# Reviewing minibinder edits against a Bacillales group-specific protein

The target was a group-specific protein from Bacillales, or possibly one domain of it.

Target sequence: MREKKIRGIKRKTENMVNRIEENTLEFPTEFYNGYWHMHLPVGQGFISSDKTPRKAKRLCIQTLVDRAEYLKGLQPHDEEKYRVTVFITLPSLWNSQIIIFKGEDYFKDFFNRDSDYYKWIPLSDNRNIQTDWELAVPDDFAISGFKEVIDDEDGYYESEIWFIEEIK

Its site combined strands bearing Tyr35, His37, His39 and Gln97 with loops bearing Tyr32, Trp94, Phe110, Arg113 and an acidic run from Asp152 to Asp154. The binder was a helical, 83-residue miniprotein.

Starting binder: MLEEILKKLRSKDIDDFTVEEMEEILEDLKAFLKEEGNHRMKASAKSYLKDLQENADEETIAKVKFFLFYMKQFLSAELKARQ

Folding the sequences together gives this model.
């Protein structure tokens, strides 16, 4: 069992943090229907693996939260205020992202396509990603969590999804 | 497969895609995402493809175009990360 491949993991984690920061240096300019997304650039499964240490995943999640707050502070003057949200997936961080939008927020309705094979089930009230992962989340963000269930011809899959949303 | 899909998504303004073009891209996305093990995005692509095939009304088309914009951004980030 290869439990101590720490050197490669530390470097890969630092590279991931740097990429998140590099992709969030400036407030975005390319929006589609008022939405912009920055996906966590995990590549070929480094951060998506069950074997990736919890500490490495935490640092990536915390970086997304920190950069969301940073981008909130960079918001240009505008009559319509942009909203910033962090979307986190677990145990695989693949698809985790920062979302920025203006206008009405249809993001949750857009992805929660309740069907025979795809559902979001609210997590119980005693679950909170901030506590579970020891995150520093600014108090102007609200947290909600769901169990995502996929049960289709390719198999049965469960994951956790979390929204860390700027309070209106 | 990633580069081929991304080339299609970049070929024109997303608002200019026809229903037939969108269905083709969704089929490609579904196959790619299944092979990659991205079950969430594969399920979304499957759902949008079904909706579009059943009823290509203005609301459905708008939602599919938004999803294709989302996937364009996602695949761009994935391609960059793999290089």
């Amino acid at each position: 069992m290869r439990e101590k491949k720490i050197r490669g993991i530390k470097r890969k984690t630092e590279n991931m943090v740097n990429r998140i920061e590099e992709n969030t240096l400036e407030f975005p300019t390319e929006f589609y229907n008022g939405y912009w997304h920055m996906h966590l650039p995990v590549g070929q499964g480094f951060i998506s693996s069950d074997k990736t240490p919890r500490k490495a995943k935490r640092l990536c999640i915390q970086t997304l939260v920190d950069r969301a707050e940073y981008l909130k502070g960079l918001q240009p003057h505008d009559e319509e205020k942009y909203r910033v949200t962090v979307f986190i997936t677990l145990p695989s961080l693949w698809n985790s992202q920062i979302i920025i939008f203006k206008g009405e927020d249809y993001f949750k309705d857009f992805f929660n396509r309740d069907s025979d094979y795809y559902k979001w089930i609210p997590l119980s009230d005693n679950r909170n990603i901030q506590t579970d992962w020891e995150l520093a989340v600014p108090d102007d963000f609200a947290i909600s969590g769901f169990k995502e269930v996929i049960d289709d011809e390719d198999g049965y899959y469960e994951s956790e999804i979390w929204f860390i949303e700027e309070i209106k | 497969m990633l580069e081929e899909i991304l080339k299609k998504l970049r070929s024109k303004d997303i608002d200019d895609f026809t229903v037939e073009e969108m269905e083709e891209i969704l089929e490609d996305l579904k196959a790619f995402l299944k092979e990659e093990g991205n079950h969430r995005m594969k399920a979304s692509a499957k759902s949008y493809l079904k909706d579009l095939q059943e009823n290509a009304d203005e609301e459905t088309i708008a939602k599919v175009k938004f999803f294709l914009f989302y996937m364009k951004q996602f695949l761009s980030a994935e391609l960059k990360a793999r290089q």

All structures and effects here were computed, and none was confirmed by experiment. Each design was made from, and compared with, the best so far, called the incumbent. Edited residues are the binder's, and the residues they contact are the target's.

## 1. Asp15 to Gln, Glu78 to Arg, Ala81 to Arg

Asp15 hydrogen-bonded to Tyr32, Glu78 hydrogen-bonded to Trp94, and Ala81 grazed Arg19, Pro41 and Gly43. Once these edits were made, the predicted interaction was undermined. Gln15 kept its bond and Arg81 lay against Val42 and Gly43. Arg78 bonded to Gln44 instead of Trp94, a possible cost, though no edit was isolated.

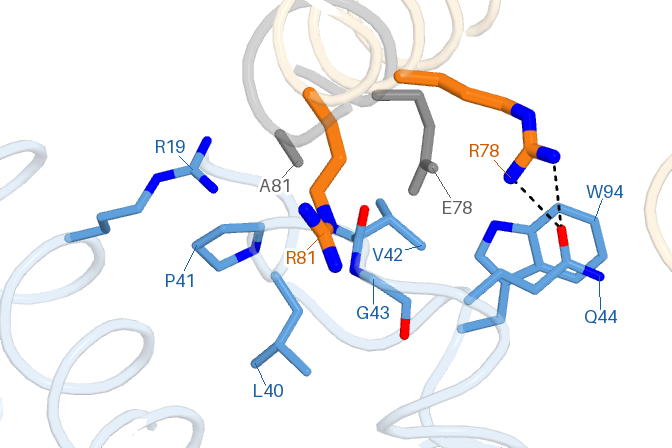
Ala81 to Arg and Glu78 to Arg near target Val42, Gln44 and Trp94, with old side chains gray, new ones orange and target residues blue. Dashes in these pictures mark polar contacts in a single prediction; only those that persist from model to model count as bonds in the text.

## 2. Arg40 to Lys, Met41 to Gln, Glu78 to Asp

Arg40 formed a salt bridge with Glu148, Met41 rested on Asn95 and Phe111, and Glu78 bonded to Trp94. Were the binder to take on these edits, the expected result would be little change in binding. Lys40 kept the bridge, while Gln41 bonded to Asn95 and Asp78 to the Gly43 backbone, perhaps offsetting lost contacts with Phe111 and Trp94.

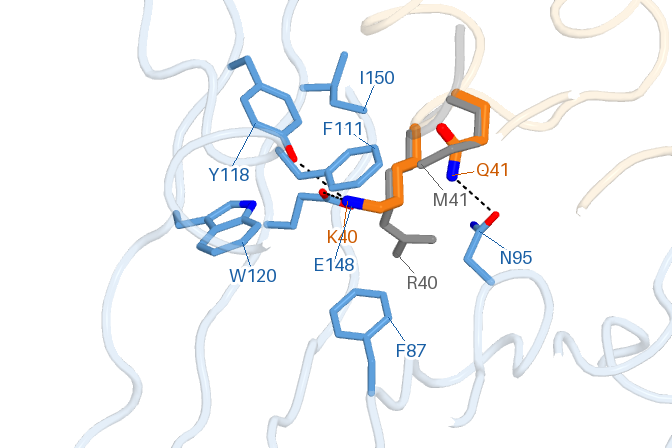
Arg40 to Lys and Met41 to Gln near target Asn95, Phe111 and Glu148.

## 3. Arg40 to Gln, Phe66 to Leu, Arg82 to Asn

Arg40 paired with Glu148, Phe66 sat against Tyr32, Tyr35 and Phe110, and Arg82 touched Gln44. The variant showed essentially unchanged predicted binding. Gln40 hydrogen-bonded to Asn95 and Glu148, Leu66 kept its aromatic neighbours, and Asn82 made little contact. Position 40 apparently did not need a positive charge.

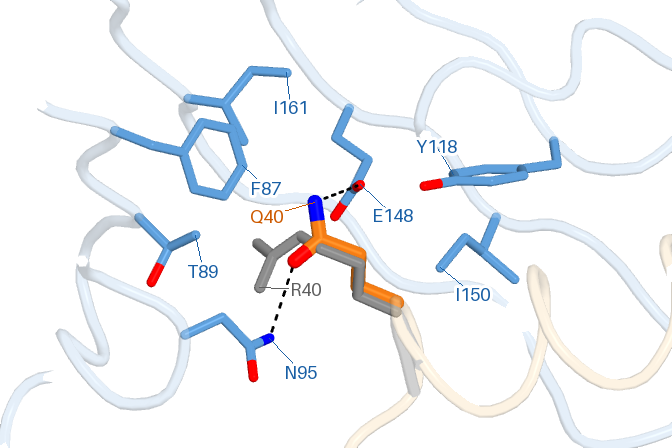
Arg40 to Gln near target Phe87, Asn95 and Glu148.

## 4. Ala81 to Gln

Ala81, on the binder's fourth helix, only brushed Arg19, Pro41 and Gly43. This edit left predicted affinity about as it was. Gln81 bonded to Arg19 and touched Val42, while binder Glu36 lost contact with Trp94. A hydrogen bond at the interface's edge may gain little over one to water.

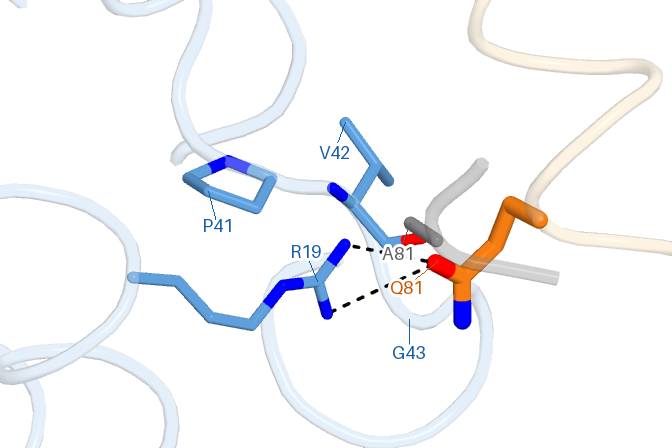
Ala81 to Gln near target Arg19 and Val42.

## 5. Lys46 to Asn, Phe66 to Trp, Lys80 to Asp

Lys46 touched Tyr117 and paired with Glu153, Phe66 met Tyr32, Tyr35 and Phe110, and Lys80 grazed Arg19. In the model, this variant seemed to bind about as strongly as the incumbent. Asn46 gave up the salt bridge, Asp80 stayed peripheral, and Trp66 kept the same partners, suggesting room there for a larger ring.

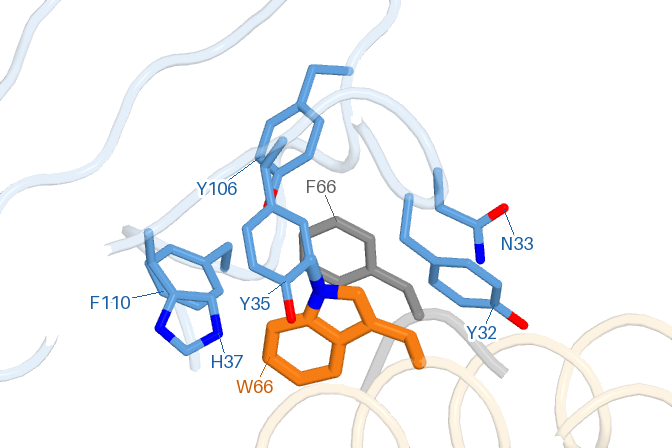
Phe66 to Trp near target Tyr32, Tyr35 and Phe110.

## 6. Met41 to Tyr, Lys42 to Arg, Ser47 to Glu

On the binder's third helix, Met41 touched Asn95 and Phe111, Lys42 paired with Asp152 and Asp154, and Ser47 bonded to Arg113 and Tyr117. Once these edits were made, the modelled interaction was strengthened, and the design became the incumbent. Tyr41 added hydrogen bonds to His39 and Gln97, Arg42 kept both bridges, and Glu47 formed one with Arg113. Added polar pairing plausibly helped, but the credit could not be divided.

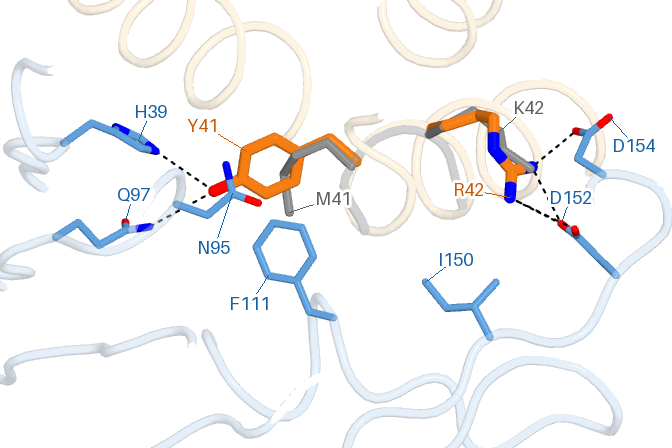
Met41 to Tyr and Lys42 to Arg near target His39, Gln97, Asp152 and Asp154.

## 7. Arg40 to Leu, Phe67 to Leu, Tyr70 to Asp

Arg40 paired with Glu148, Phe67 touched Phe110, and Tyr70 lay against His37, His39, Phe107 and Phe111 while bonding to Gln97. With these edits, the predicted result was an improvement in binding, and all three were carried forward. Leu40 nestled against Phe87, Asn95, Phe111 and Glu148, Leu67 still met Phe110, and Asp70 hydrogen-bonded to His39. Leucine may have suited its partly aromatic surroundings, and a short carboxylate the histidines.

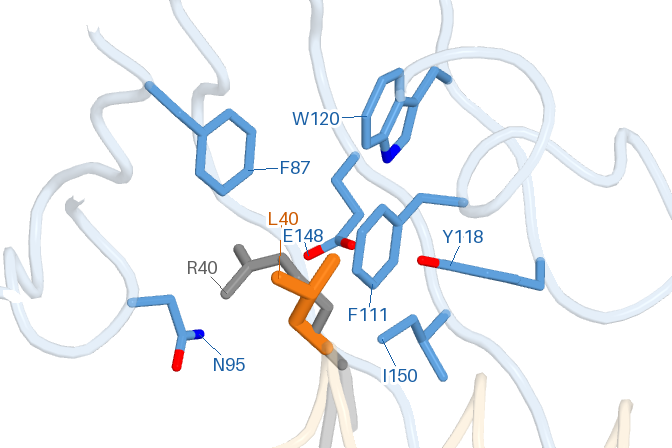
Arg40 to Leu near target Phe87, Phe111 and Glu148.

## 8. Phe69 to Met

Phe69, on the fourth helix, lay against Tyr32 and His37. The variant showed greatly reduced predicted binding. Met69 kept Tyr32 but lost His37, suggesting that a flat ring spanned the two better than a flexible chain.

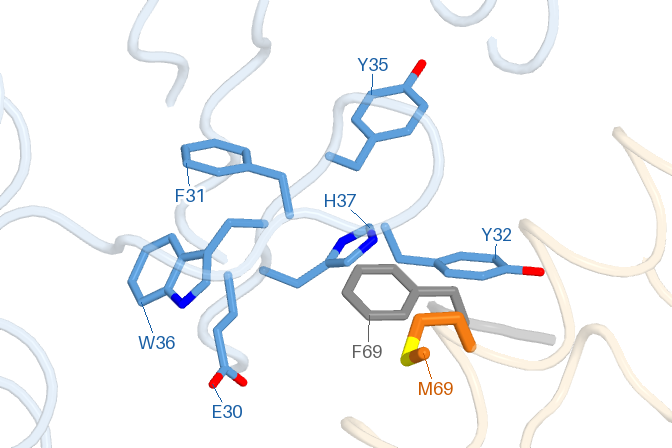
Phe69 to Met near target Tyr32 and His37.

## 9. Phe66 to Glu

Phe66 was now surrounded by Tyr35, His37, Tyr106, Phe107 and Phe110. This edit weakened predicted affinity. Glu66 bonded to Asn33 and kept only Tyr35 of those rings. Since leucine and tryptophan had been tolerated, the likely problem was a charge in a hydrophobic patch.

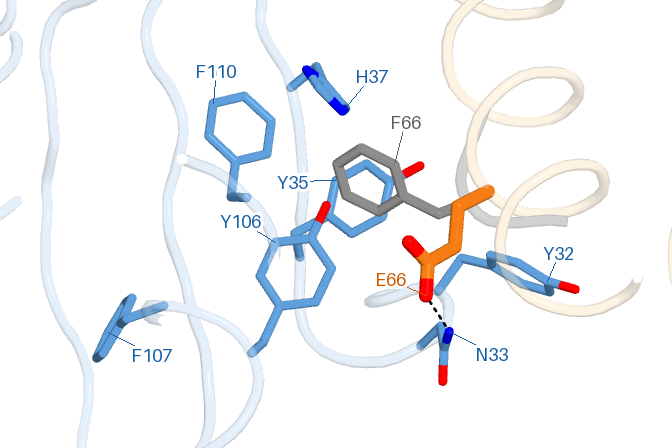
Phe66 to Glu near target Asn33, Tyr35 and Phe110.

## 10. Arg42 to Leu, Phe66 to Gly, Ala81 to Phe

Arg42 paired with Asp152 and Asp154, Phe66 occupied the aromatic patch, and Ala81 touched Pro41 and Val42. The modelled variant seemed to bind far less strongly than the incumbent. Phe81 met Val42 and Gly43, but Leu42 lost both bridges and Gly66 left the patch nearly empty. Either loss could have mattered, as could glycine's tendency to destabilize helices.

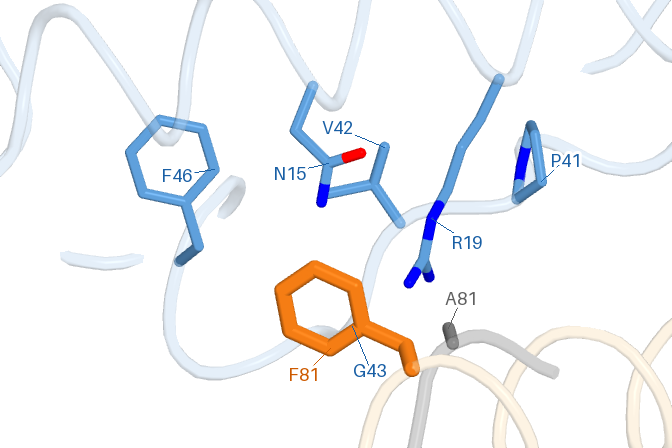
Ala81 to Phe near target Pro41, Val42 and Gly43.

## 11. Glu36 to Pro, Lys46 to Ala, Phe74 to Val

Glu36 touched Trp94, Lys46 paired with Asp152 and Glu153, and Phe74 lay against His39 and Trp94. Once these edits were made, the predicted interaction was severely undermined. Pro36 scarcely reached Trp94, Ala46 had no lasting partner, and Val74 kept only His39. An earlier design had tolerated losing Lys46, so uncovering Trp94 or placing proline in the second helix seemed likelier causes.

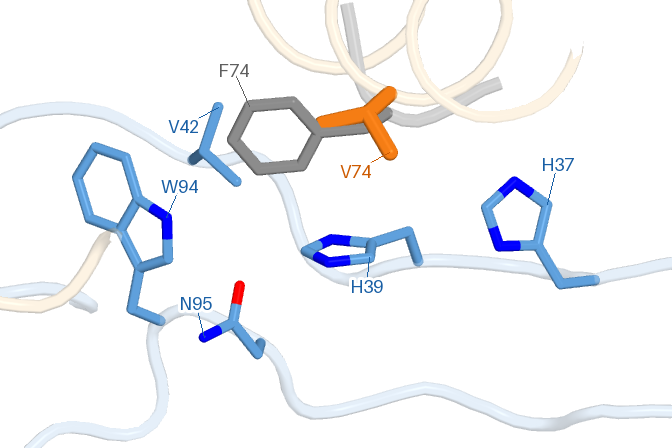
Phe74 to Val near target His39 and Trp94.

## 12. Leu67 to Phe

Leu67 rested on Phe110, and this edit restored the starting residue. The expected result was an improvement in binding, making this design the incumbent. Phe67 itself hardly touched Phe110, so its contacts did not explain the gain. The effect may have been indirect, as binder Ser44 now met Phe110 and binder Lys63 paired with Asp109.

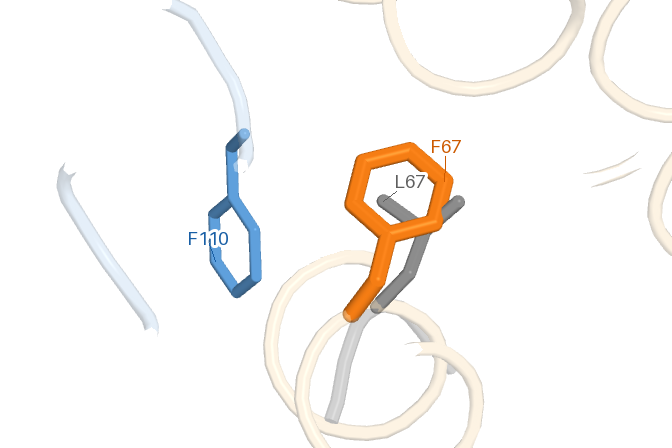
Leu67 to Phe near target Phe110.

## 13. Arg42 to Ser, Phe66 to Met, Asp70 to Glu

Arg42 paired with Asp152 and Asp154, Phe66 touched Tyr32, Asn33, Tyr35 and Tyr106, and Asp70 bonded to His39. The variant showed about the same predicted binding. Ser42 lost the bridges, Met66 kept every neighbour, and Glu70 bonded to Gln97 instead. The bridges at 42 thus looked dispensable, unless the other edits compensated.

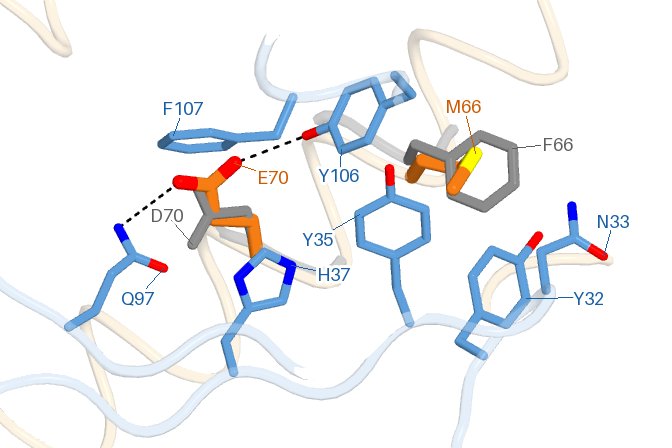
Phe66 to Met and Asp70 to Glu near target Tyr35, His37, Gln97 and Tyr106.

## 14. Tyr48 to Asn, Phe66 to Gln, Phe74 to Asp

Tyr48 touched Phe110, Phe66 sat among Tyr32, Tyr35 and Tyr106, and Phe74 met His39 and Trp94. These edits sharply weakened predicted affinity. Asn48 made no stable contact, Gln66 lost Tyr106, and Asp74 lost Trp94. Replacing rings with smaller polar groups probably stripped away hydrophobic packing, though each edit's share was unknown.

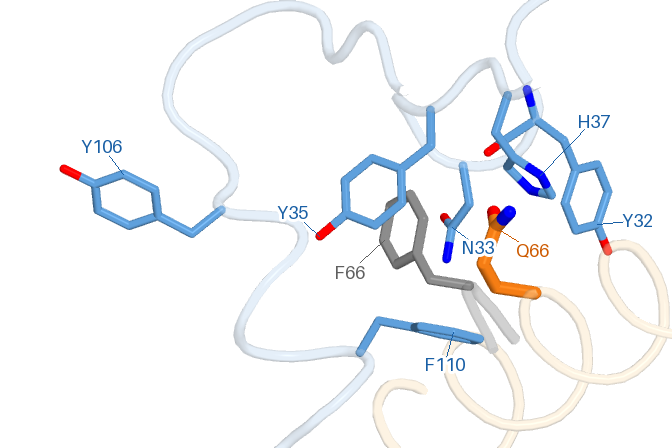
Phe66 to Gln near target Tyr32, Tyr35 and Tyr106.

## 15. Tyr41 to Phe, Lys46 to Arg, Phe69 to Tyr

Tyr41 touched His39 and Asn95 and bonded to Gln97, Lys46 paired with Asp152 and Glu153, and Phe69 spanned Tyr32 and His37. In the model, this variant seemed to bind more strongly than the incumbent, which it replaced. Phe41 kept its packing without the hydrogen bond, Tyr69 kept both partners, and Arg46 retained the bridges while adding packing against the acids and Tyr117. Arginine's broad guanidinium group may have helped, but was not tested alone.

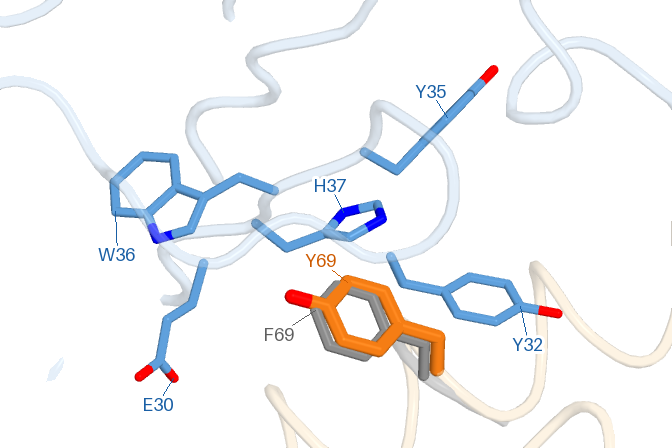
Phe69 to Tyr near target Tyr32 and His37.

## 16. Asp15 to Glu, Glu36 to Asp, Ala43 to Phe

Asp15 bonded to Tyr32, Glu36 grazed Trp94, and Ala43 sat against Tyr118 and Ile150. Once these edits were made, the computed interaction was greatly undermined. Glu15 added a bond to Asn33, Asp36 touched Trp94, and Phe43 added Tyr117. However, binder Arg46 lost packing against Tyr117 and Asp152, and binder His39 lost its bond to Tyr157, so the bulky ring may have crowded its neighbours.

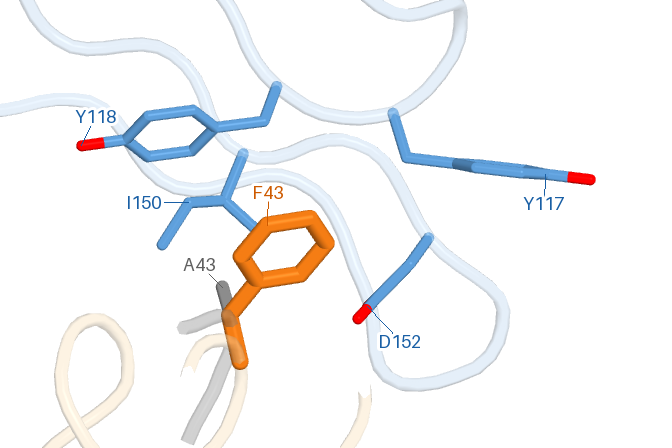
Ala43 to Phe near target Tyr117, Tyr118 and Ile150.

## 17. Asp70 to His

Asp70 hydrogen-bonded to His37 and His39. Were the binder to take on this edit, the predicted result would be a large loss of binding. His70 touched both histidines and Phe111, but bonded only to Gln97. Glutamate had been tolerated with a similar switch of partner, so losing the negative charge near the histidines may have mattered more than losing particular bonds.

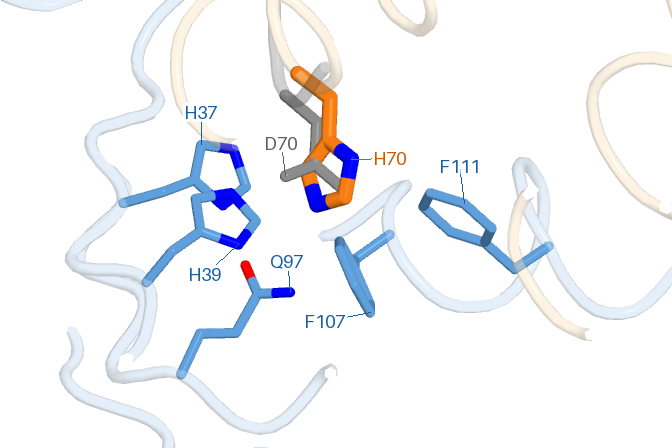
Asp70 to His near target His37, His39 and Gln97.

## The final design and what the target wants

Design 15 was the best overall, with a confidently modelled interface and far better predicted binding than the start. It carried Leu40, Phe41, Arg42, Arg46, Glu47, Tyr69 and Asp70, with Phe67 restored.

Final binder: MLEEILKKLRSKDIDDFTVEEMEEILEDLKAFLKEEGNHLFRASAREYLKDLQENADEETIAKVKFFLYDMKQFLSAELKARQ

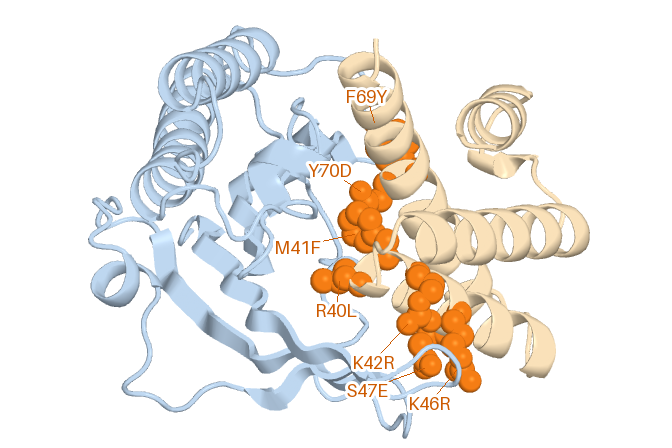
The final complex, with the target pale blue, the binder pale orange and side chains that differ from the start as orange spheres.

Single edits gave the clearest guidance, all on the binder's fourth helix. The predictions favored a ring at 69 across target Tyr32 and His37, an acid at 70 beside target His37 and His39, a sizeable hydrophobic residue at 66 against the target's tyrosines, and phenylalanine over leucine at 67.

Less certainly, from combined edits, they favored rings at binder positions 41, 48 and 74, leucine at 40 and a small residue at 43. Arginines at 42 and 46 suited the target's acidic loop, though each position tolerated a neutral residue, and glutamate at 47 suited the region around target Arg113.

The predictions argued against methionine at 69, histidine at 70 and glutamate at 66. With less certainty, they also disfavored glycine or glutamine at 66, proline at 36, bulk at 43 and shrinking the rings at 48 and 74.